Side-chain swaps in a nanobody against heme-binding protein soul4

The target was heme-binding protein soul4 from cartilaginous fish (Chondrichthyes), possibly a single domain of it. The site lay along a strand and loop of the target, flanked by neighboring strands, and mixed charged with hydrophobic side chains. All structures and outcomes here were computed, and none was tested experimentally.

Target sequence: MALITLEDLAELEEEDAVSAAPSNPEPMDEDEEQHNQLFAHWQSVANTHQVDLPREMMGPIQQLIRHNQVQEHVPYLPGTRFEKCNETAYEERLYPAGKWAYISRSEKLYEQSISMGFMKLMRYICSENSAGHHLGMTIPIINEIRIVTEGNCLTPEVVTAYYLPAVFQDQPPQPMDPDIEIVERQPMSVVTRVFFGTVNEEIILQEIQALTDLLGTTDAYSRDTYIIATYENPSVTQRRNEIWFIHTSQ

Starting nanobody: QVQLQESGGGLVQAGGSLRLSCAASGRTYDVSAMGWFRQAPGKEREFVTAIRLSDGDTNYADSVKGRFTISRDNAKNTAYLQMNSLKPEDTAVYYCAGTNKVDFGSEEDYRYWGQGTQVTVSS

A model of the two together, with the target as the first chain:
């Protein structure tokens, strides 16, 4: 086994740090790789919607990379887990009242609506707010959808929502974008089921049917409004999602 | 969809009292504040009062302060408007309205509207 001296390690680091940057090259390399992956994702979204990626997104993407190391979870009170075949089939939760940033999009495709909505929310999170700085990510990002009663299809409108971090719950920073609204959501009981991978209208309808079958005949949950919760970067192939059924107030 | 249903309107003598109710149903998690607006014949609809459901914070138009009181019952998803010392000028169609916005002081903030209930104050 050959031992590398401290001087050899210093020379290797110095060679990798060709620029005048004082920081460790490895963290810079990781940040640049994450920046490139996130940028490629948003370029793909822009191409899908036949628009150019705005230059204004370069700054927010850089800020997101630097500050996206700690993610705050949207708080909830866990309820009953229901198992089938020794696996968790679904889970009940109570989400308390809280303030969210909402944006609504009505594009032709679900994917287009959530991509455009989240792009605008990301600008708000990163800097386009009255605080003028990055607010921090919370998970999940939720997308509220509705089903057309006659045809098993989504309506075009999708509401994308970002939970404001606890530090901002009392006095949320105001959005600069007039399309973003700060709203207060009342307590909401849900039943949740995990699924993985890419999400589109076909998958959403399949997951709604799957959870409906597990719950059986009931009037306890909304039949026209559902939530898709997203926990991970779209570049993750087998990314975690949840379908939420909303308990009715009846 | 959120549905709002008013009740309790009617005819009352000047100086009398009346209590309006508004029950919210449907997606009630999307209602963070409820309020009342009124529209007299030939006039613009005007703000009367509103209440935030989470903490009970209230706002009143100057013309009704001290005479009207708004309250809520979150278990029933219902807001109430107690109207005392009624005047003929209070005659109007009263509309219940709801919003999910943090701001709830302007008509433009309200997303959900009831059908309205007639209040008539006779001299």
């Amino acid at each position: 086994m050959a031992l590398i001296t401290l001087e050899d390690l210093a020379e290797l680091e110095e060679e990798d740090a060709v620029s005048a940057a004082p920081s460790n090259p490895e963290p810079m390399d990781e940040d640049e790789e994450q920046h490139n992956q996130l940028f490629a994702h948003w370029q793909s979204v822009a191409n899908t919607h036949q628009v150019d990626l705005p230059r204004e997104m370069m700054g927010p993407i850089q800020q997101l990379i630097r500050h996206n190391q700690v993610q705050e979870h949207v708080p909830y009170l866990p309820g009953t887990r229901f198992e089938k075949c020794n696996e968790t089939a679904y889970e009940e939760r109570l989400y308390p009242a809280g303030k969210w940033a909402y944006i609504s999009r009505s594009e032709k495709l679900y994917e287009q609506s959530i991509s455009m909505g989240f792009m605008k929310l990301m600008r708000y999170i990163c800097s386009e707010n009255s605080a003028g700085h990055h607010l921090g990510m919370t998970i999940p990002i939720i997308n509220e959808i509705r089903i057309v009663t006659e045809g098993n299809c989504l309506t075009p409108e999708v509401v994308t929502a970002y939970y404001l971090p606890a530090v901002f719950q009392d006095q949320p920073p105001q959005p600069m974008d007039p399309d973003i609204e700060i709203v207060e959501r009342q307590p909401m009981s849900v039943v949740t089921r995990v699924f993985f991978g890419t999400v589109n209208e076909e998958i959403i309808l399949q997951e709604i049917q799957a959870l409906t079958d597990l719950l059986g005949t009931t009037d306890a949950y909304s039949r026209d409004t559902y939530i898709i919760a997203t926990y991970e970067n779209p570049s993750v192939t087998q990314r975690r999602n949840e379908i939420w059924f909303i308990h009715t107030s009846q | 969809q959120v549905q709002l249903q008013e009740s309790g309107g009617g005819l009352v003598q000047a100086g009398g009292s009346l209590r309006l109710s508004c029950a919210a149903s449907g997606r009630t998690y999307d209602v963070s504040a409820m309020g009342w607006f009124r529209q007299a014949p030939g006039k613009e609809r005007e703000f009367v009062t509103a209440i935030r459901l989470s903490d009970g914070d209230t706002n009143y138009a100057d013309s009704v302060k001290g005479r009207f009181t708004i309250s809520r019952d979150n278990a029933k998803n219902t807001a109430y408007l107690q109207m005392n010392s009624l005047k003929p000028e209070d005659t109007a169609v009263y509309y219940c309205a709801g919003t999910n916005k943090v701001d709830f002081g302007s008509e433009e903030d309200y997303r959900y509207w009831g059908q309205g209930t007639q209040v008539t104050v006779s001299s």

Residues are numbered sequentially along each chain, not by an antibody scheme. In the starting model, the binder's CDR1 placed Arg27 by target Glu144, Arg146 and Thr225, Tyr29 among target Glu144, Arg185, Gln186, Met188 and Ile246, and Ser32 against target Glu184. Ser54 of CDR2 hydrogen-bonded to the same glutamate. Asn100, Lys101 and Val102 of CDR3 ran beside the target's strand from Glu181 to Glu184. Each mutant was made from, and compared with, the best design so far, called the incumbent.

1. Asn100Phe, in CDR3, was predicted to bind far worse. The asparagine had rested against target Val183 while its backbone hydrogen-bonded to that of Glu184. With phenylalanine, the nanobody could not be placed reliably on the target. A ring might seem a good partner for valine, but its bulk may have kept the backbones from pairing.

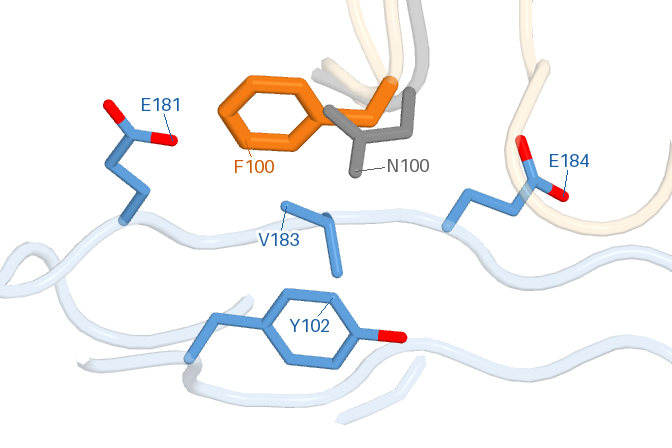
Asn100Phe laid onto the earlier design's pose, with the old side chain gray, the new one orange and target Tyr102, Glu181, Val183 and Glu184 blue. In every panel, a dashed line is a polar contact in that particular model; the discussion ignores those that don't recur across predictions.

2. With Ser32Asn, in CDR1, the modelled interface deteriorated sharply. Serine had lain against target Glu184, whereas the mutant had no dependable binding orientation. The longer amide may have needed more room than this position offered.

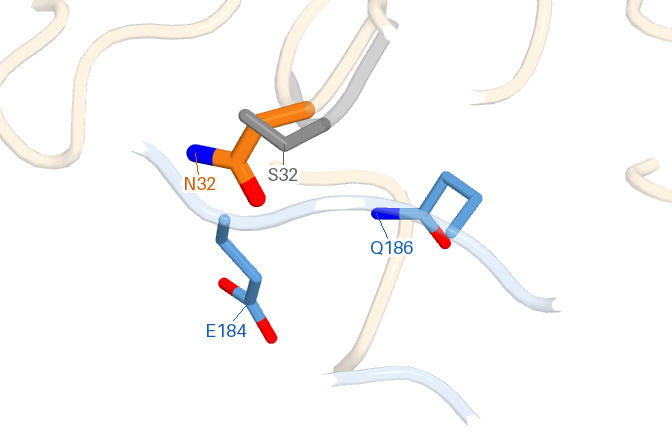
Ser32Asn beside target Glu184 and Gln186.

3. Ser32Ala was expected to hurt badly, and again the position of the nanobody was uncertain. Alanine is smaller than serine, so crowding could not be the whole explanation here. The hydroxyl probably mattered, perhaps by suiting the polar surroundings of target Glu184 or by supporting the shape of CDR1.

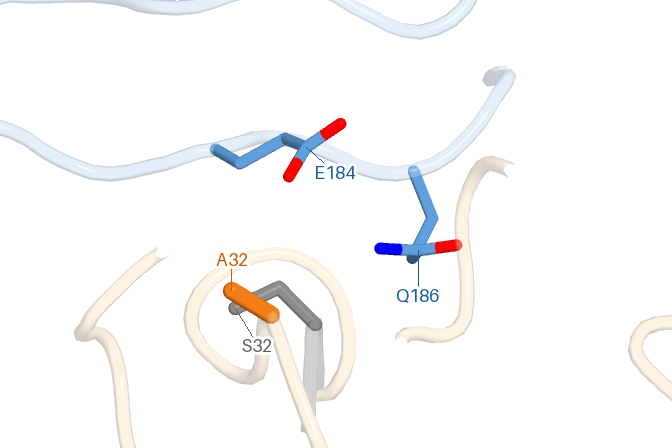
Ser32Ala with target Glu184 and Gln186.

4. Val102Leu, in CDR3, was predicted to stabilize the complex. Valine had touched target Lys99, Ile182 and Val183. Leucine kept Lys99 and Ile182 but left Val183, while binder Tyr29 settled against target Glu144. The longer side chain plausibly fitted better against the isoleucine and the hydrocarbon stem of the lysine. This mutant became the incumbent.

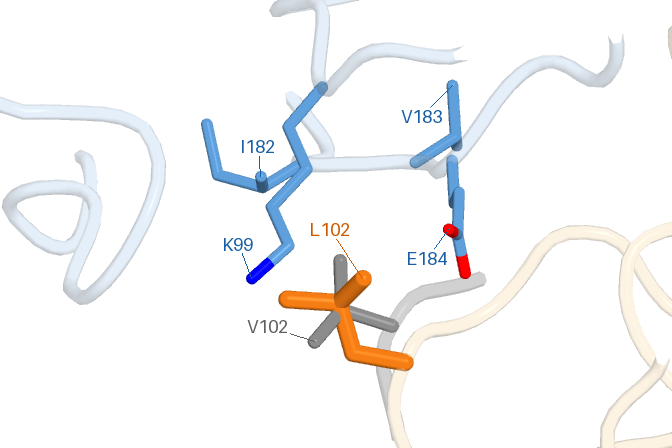
Val102Leu among target Lys99, Ile182, Val183 and Glu184.

5. Asp103Arg, also in CDR3, improved the modelled interface. Neither side chain made a persistent contact with the target, so contacts did not explain the gain. Reversing the charge may have suited the glutamate-rich site at a distance, or altered the conformation of the loop. The swap was carried forward alongside Leu102.

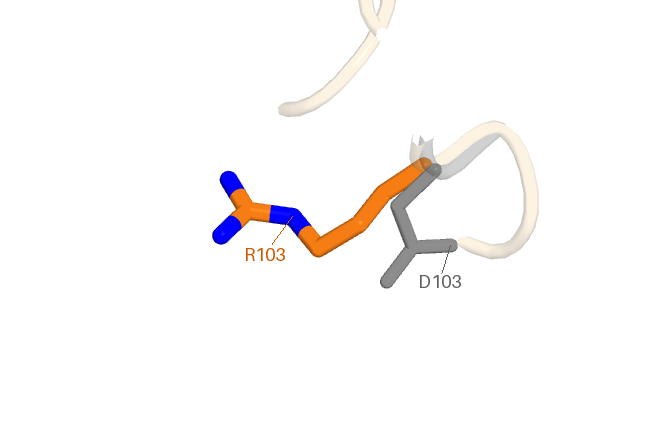
Asp103Arg, with no target residue near enough to be drawn.

6. Asn100Tyr was predicted to be very harmful. Where asparagine had touched target Val183 and paired its backbone with Glu184, tyrosine left the complex without a well-defined arrangement. Adding a hydroxyl to the ring brought no rescue, which suggested that bulk was the difficulty with both aromatic residues.

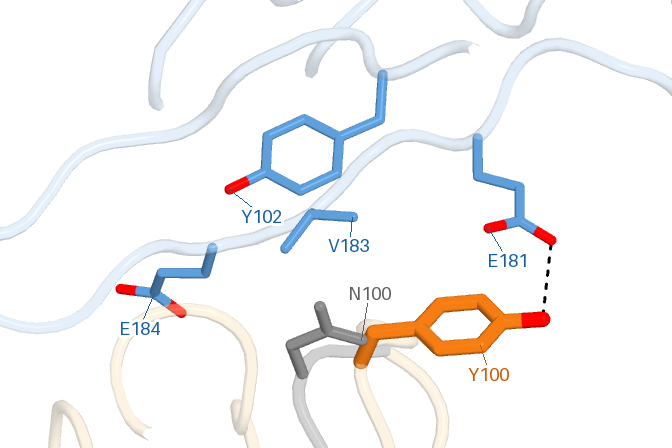
Asn100Tyr near target Tyr102, Glu181, Val183 and Glu184.

7. Leu102Val, which restored the original residue while retaining Arg103, was predicted to bind much worse. Like leucine, valine touched target Lys99 and Ile182. It even added a backbone hydrogen bond to Ile182, and binder Lys101 regained the salt bridge to target Glu181 seen in the starting model. These gains did not account for the outcome, but the comparison again favored leucine, perhaps for its longer hydrophobic reach.

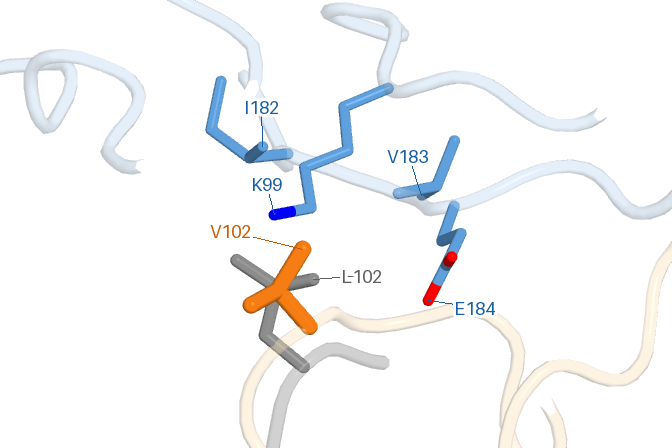
Leu102Val with target Lys99, Ile182, Val183 and Glu184.

8. Leu53Phe, in CDR2, was expected to help. Both residues merely grazed target Gln186, but in the mutant binder Ser32 also came to rest against that glutamine. The benefit may therefore have been indirect, with the ring adjusting how the neighboring CDR1 sat. The new incumbent carried Phe53, Leu102 and Arg103.

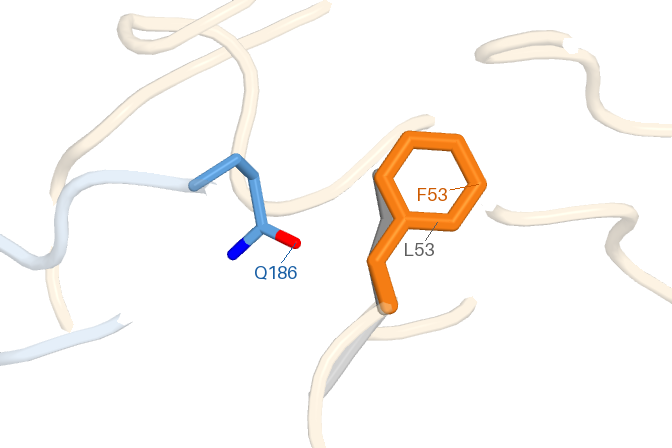
Leu53Phe next to target Gln186.

9. Asn100Tyr, now in the presence of Phe53, was predicted to destabilize the complex severely. The incumbent still held target Val183 and the backbone of Glu184 through its asparagine, and the mutant once more lacked a trustworthy placement. The change in CDR2 had apparently made no room for a ring here.

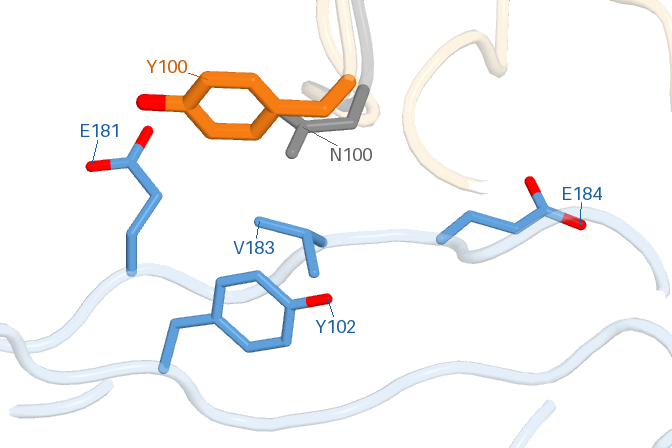
Asn100Tyr shown with target Tyr102, Glu181, Val183 and Glu184.

10. Tyr29Asn, in CDR1, caused a large deterioration of the modelled interface. Tyrosine had hydrogen-bonded to target Glu144 and packed against Glu144, Arg185, Met188 and Ile246. Asparagine kept the backbone hydrogen bond to Gln186 but otherwise touched only Gln186 and Met188. Binder Asp30 also lost its hydrogen bond to target Tyr102. Binder Arg27 gained a salt bridge to target Glu144, though it drew near the positive Arg185, and binder Thr28 bonded to target Ser249. These additions seemed a poor substitute for a ring that covered hydrophobic surface while delivering a hydroxyl to a carboxylate.

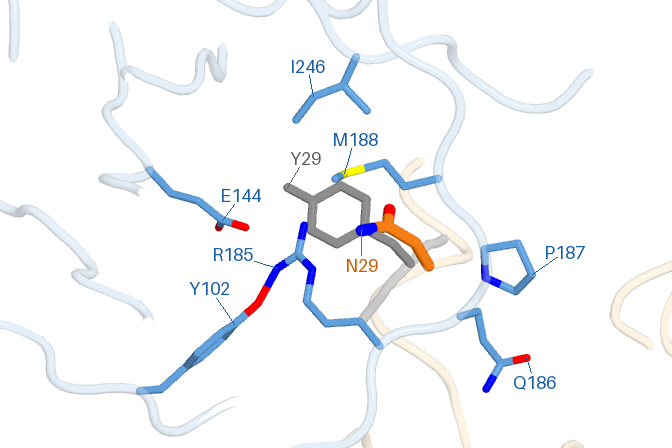
Tyr29Asn amid target Tyr102, Glu144, Arg185, Gln186, Pro187, Met188 and Ile246.

11. Ser32Asn, repeated on the current incumbent, was predicted to bind far worse. Serine had nestled against target Glu184 and Gln186. This time the asparagine could be placed: it hydrogen-bonded to both and packed against Glu184, while binder Asp30 no longer lay near the like charge of target Glu144. These favorable-looking changes left the result unexplained, although accommodating the larger side chain may have carried a cost.

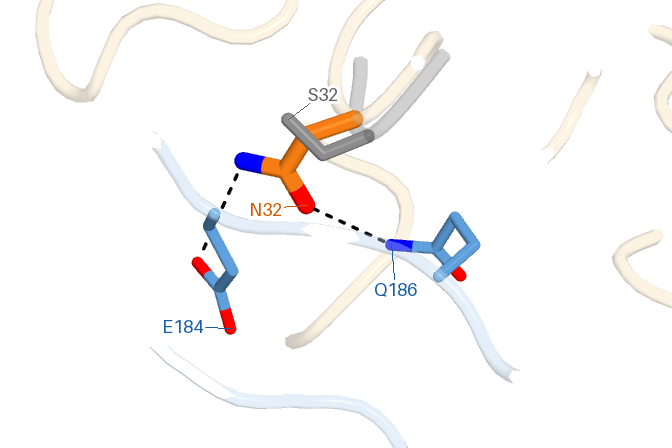
Ser32Asn alongside target Glu184 and Gln186.

12. Arg27Asp, in CDR1, was expected to hurt. Arginine had leaned on target Thr225, close to the positive Arg146. Aspartate turned that potential repulsion into a salt bridge and hydrogen-bonded to Thr225, but it approached the negative target Asp224. Binder Asp30 lost its bond to target Tyr102, along with its proximity to Glu144. On a patch of mixed charge, satisfying one neighbor probably meant opposing another and shifting the loop.

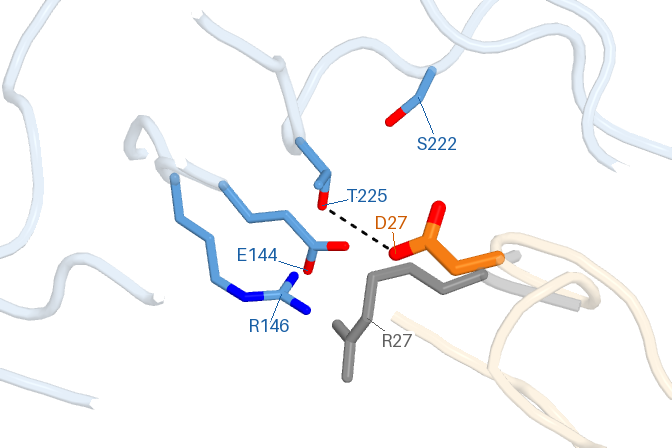
Arg27Asp with target Glu144, Arg146, Ser222 and Thr225.

13. Ser54Ala, in CDR2, was predicted to be harmless, with no clear benefit either. The hydrogen bond to target Glu184 disappeared, alanine only brushed Glu184 and Gln186, and binder Arg52 came near the like charge of target Lys99. The bond appeared dispensable, perhaps because water could replace it. The incumbent, with Ser54, was retained.

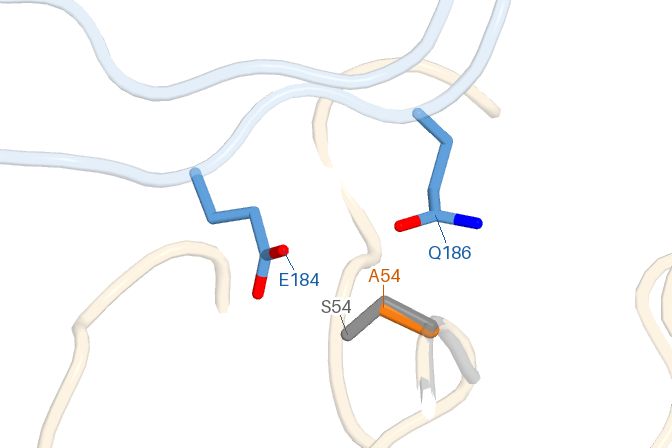
Ser54Ala near target Glu184 and Gln186.

14. Ser32Thr was predicted to destabilize the complex greatly. Threonine stayed against target Glu184 but exchanged the serine's contact with Gln186 for one with Arg185, and the backbone of binder Val31 gained a hydrogen bond to Gln186. Since threonine kept a hydroxyl, its extra methyl group was the likely problem. Together with alanine and asparagine, it suggested that this position required both a hydroxyl and a very small size.

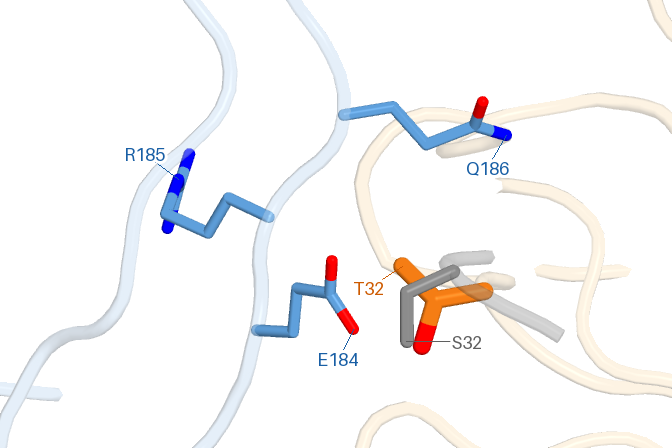
Ser32Thr with target Glu184, Arg185 and Gln186.

The best design overall was mutant 8, combining Leu53Phe, Val102Leu and Asp103Arg. It was predicted to bind far better than the starting nanobody, and its interface was modelled with confidence.

Final nanobody: QVQLQESGGGLVQAGGSLRLSCAASGRTYDVSAMGWFRQAPGKEREFVTAIRFSDGDTNYADSVKGRFTISRDNAKNTAYLQMNSLKPEDTAVYYCAGTNKLRFGSEEDYRYWGQGTQVTVSS

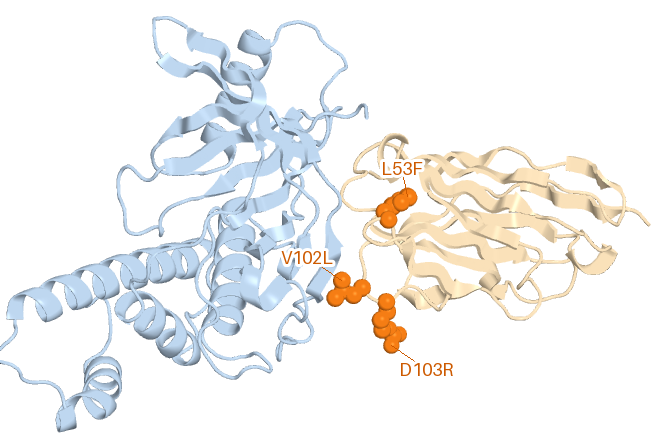
The final complex, with the target pale blue, the binder pale orange and the side chains that differ from the start as orange spheres.

The predictions favored a binder that paired its backbone with target Glu184 and Gln186, through positions 100 and 29. They favored tyrosine at 29, spanning the target surface from Met188 and Ile246 to Glu144; a compact asparagine at 100, against target Val183; serine at 32; and the hydrophobic reach of leucine at 102, toward target Lys99 and Ile182. Binder Phe53 and Arg103 were preferred despite little or no direct contact, while the hydroxyl of Ser54 appeared optional. In the final model, binder Arg111 formed a salt bridge with target Glu181 and binder Asp30 bonded to target Tyr102, though neither was varied. The predictions argued against aromatic rings at 100, a short amide at 29, aspartate at 27, valine at 102, and alanine, asparagine or threonine at 32. At this site, an added hydrogen bond or salt bridge was no guarantee of better predicted binding.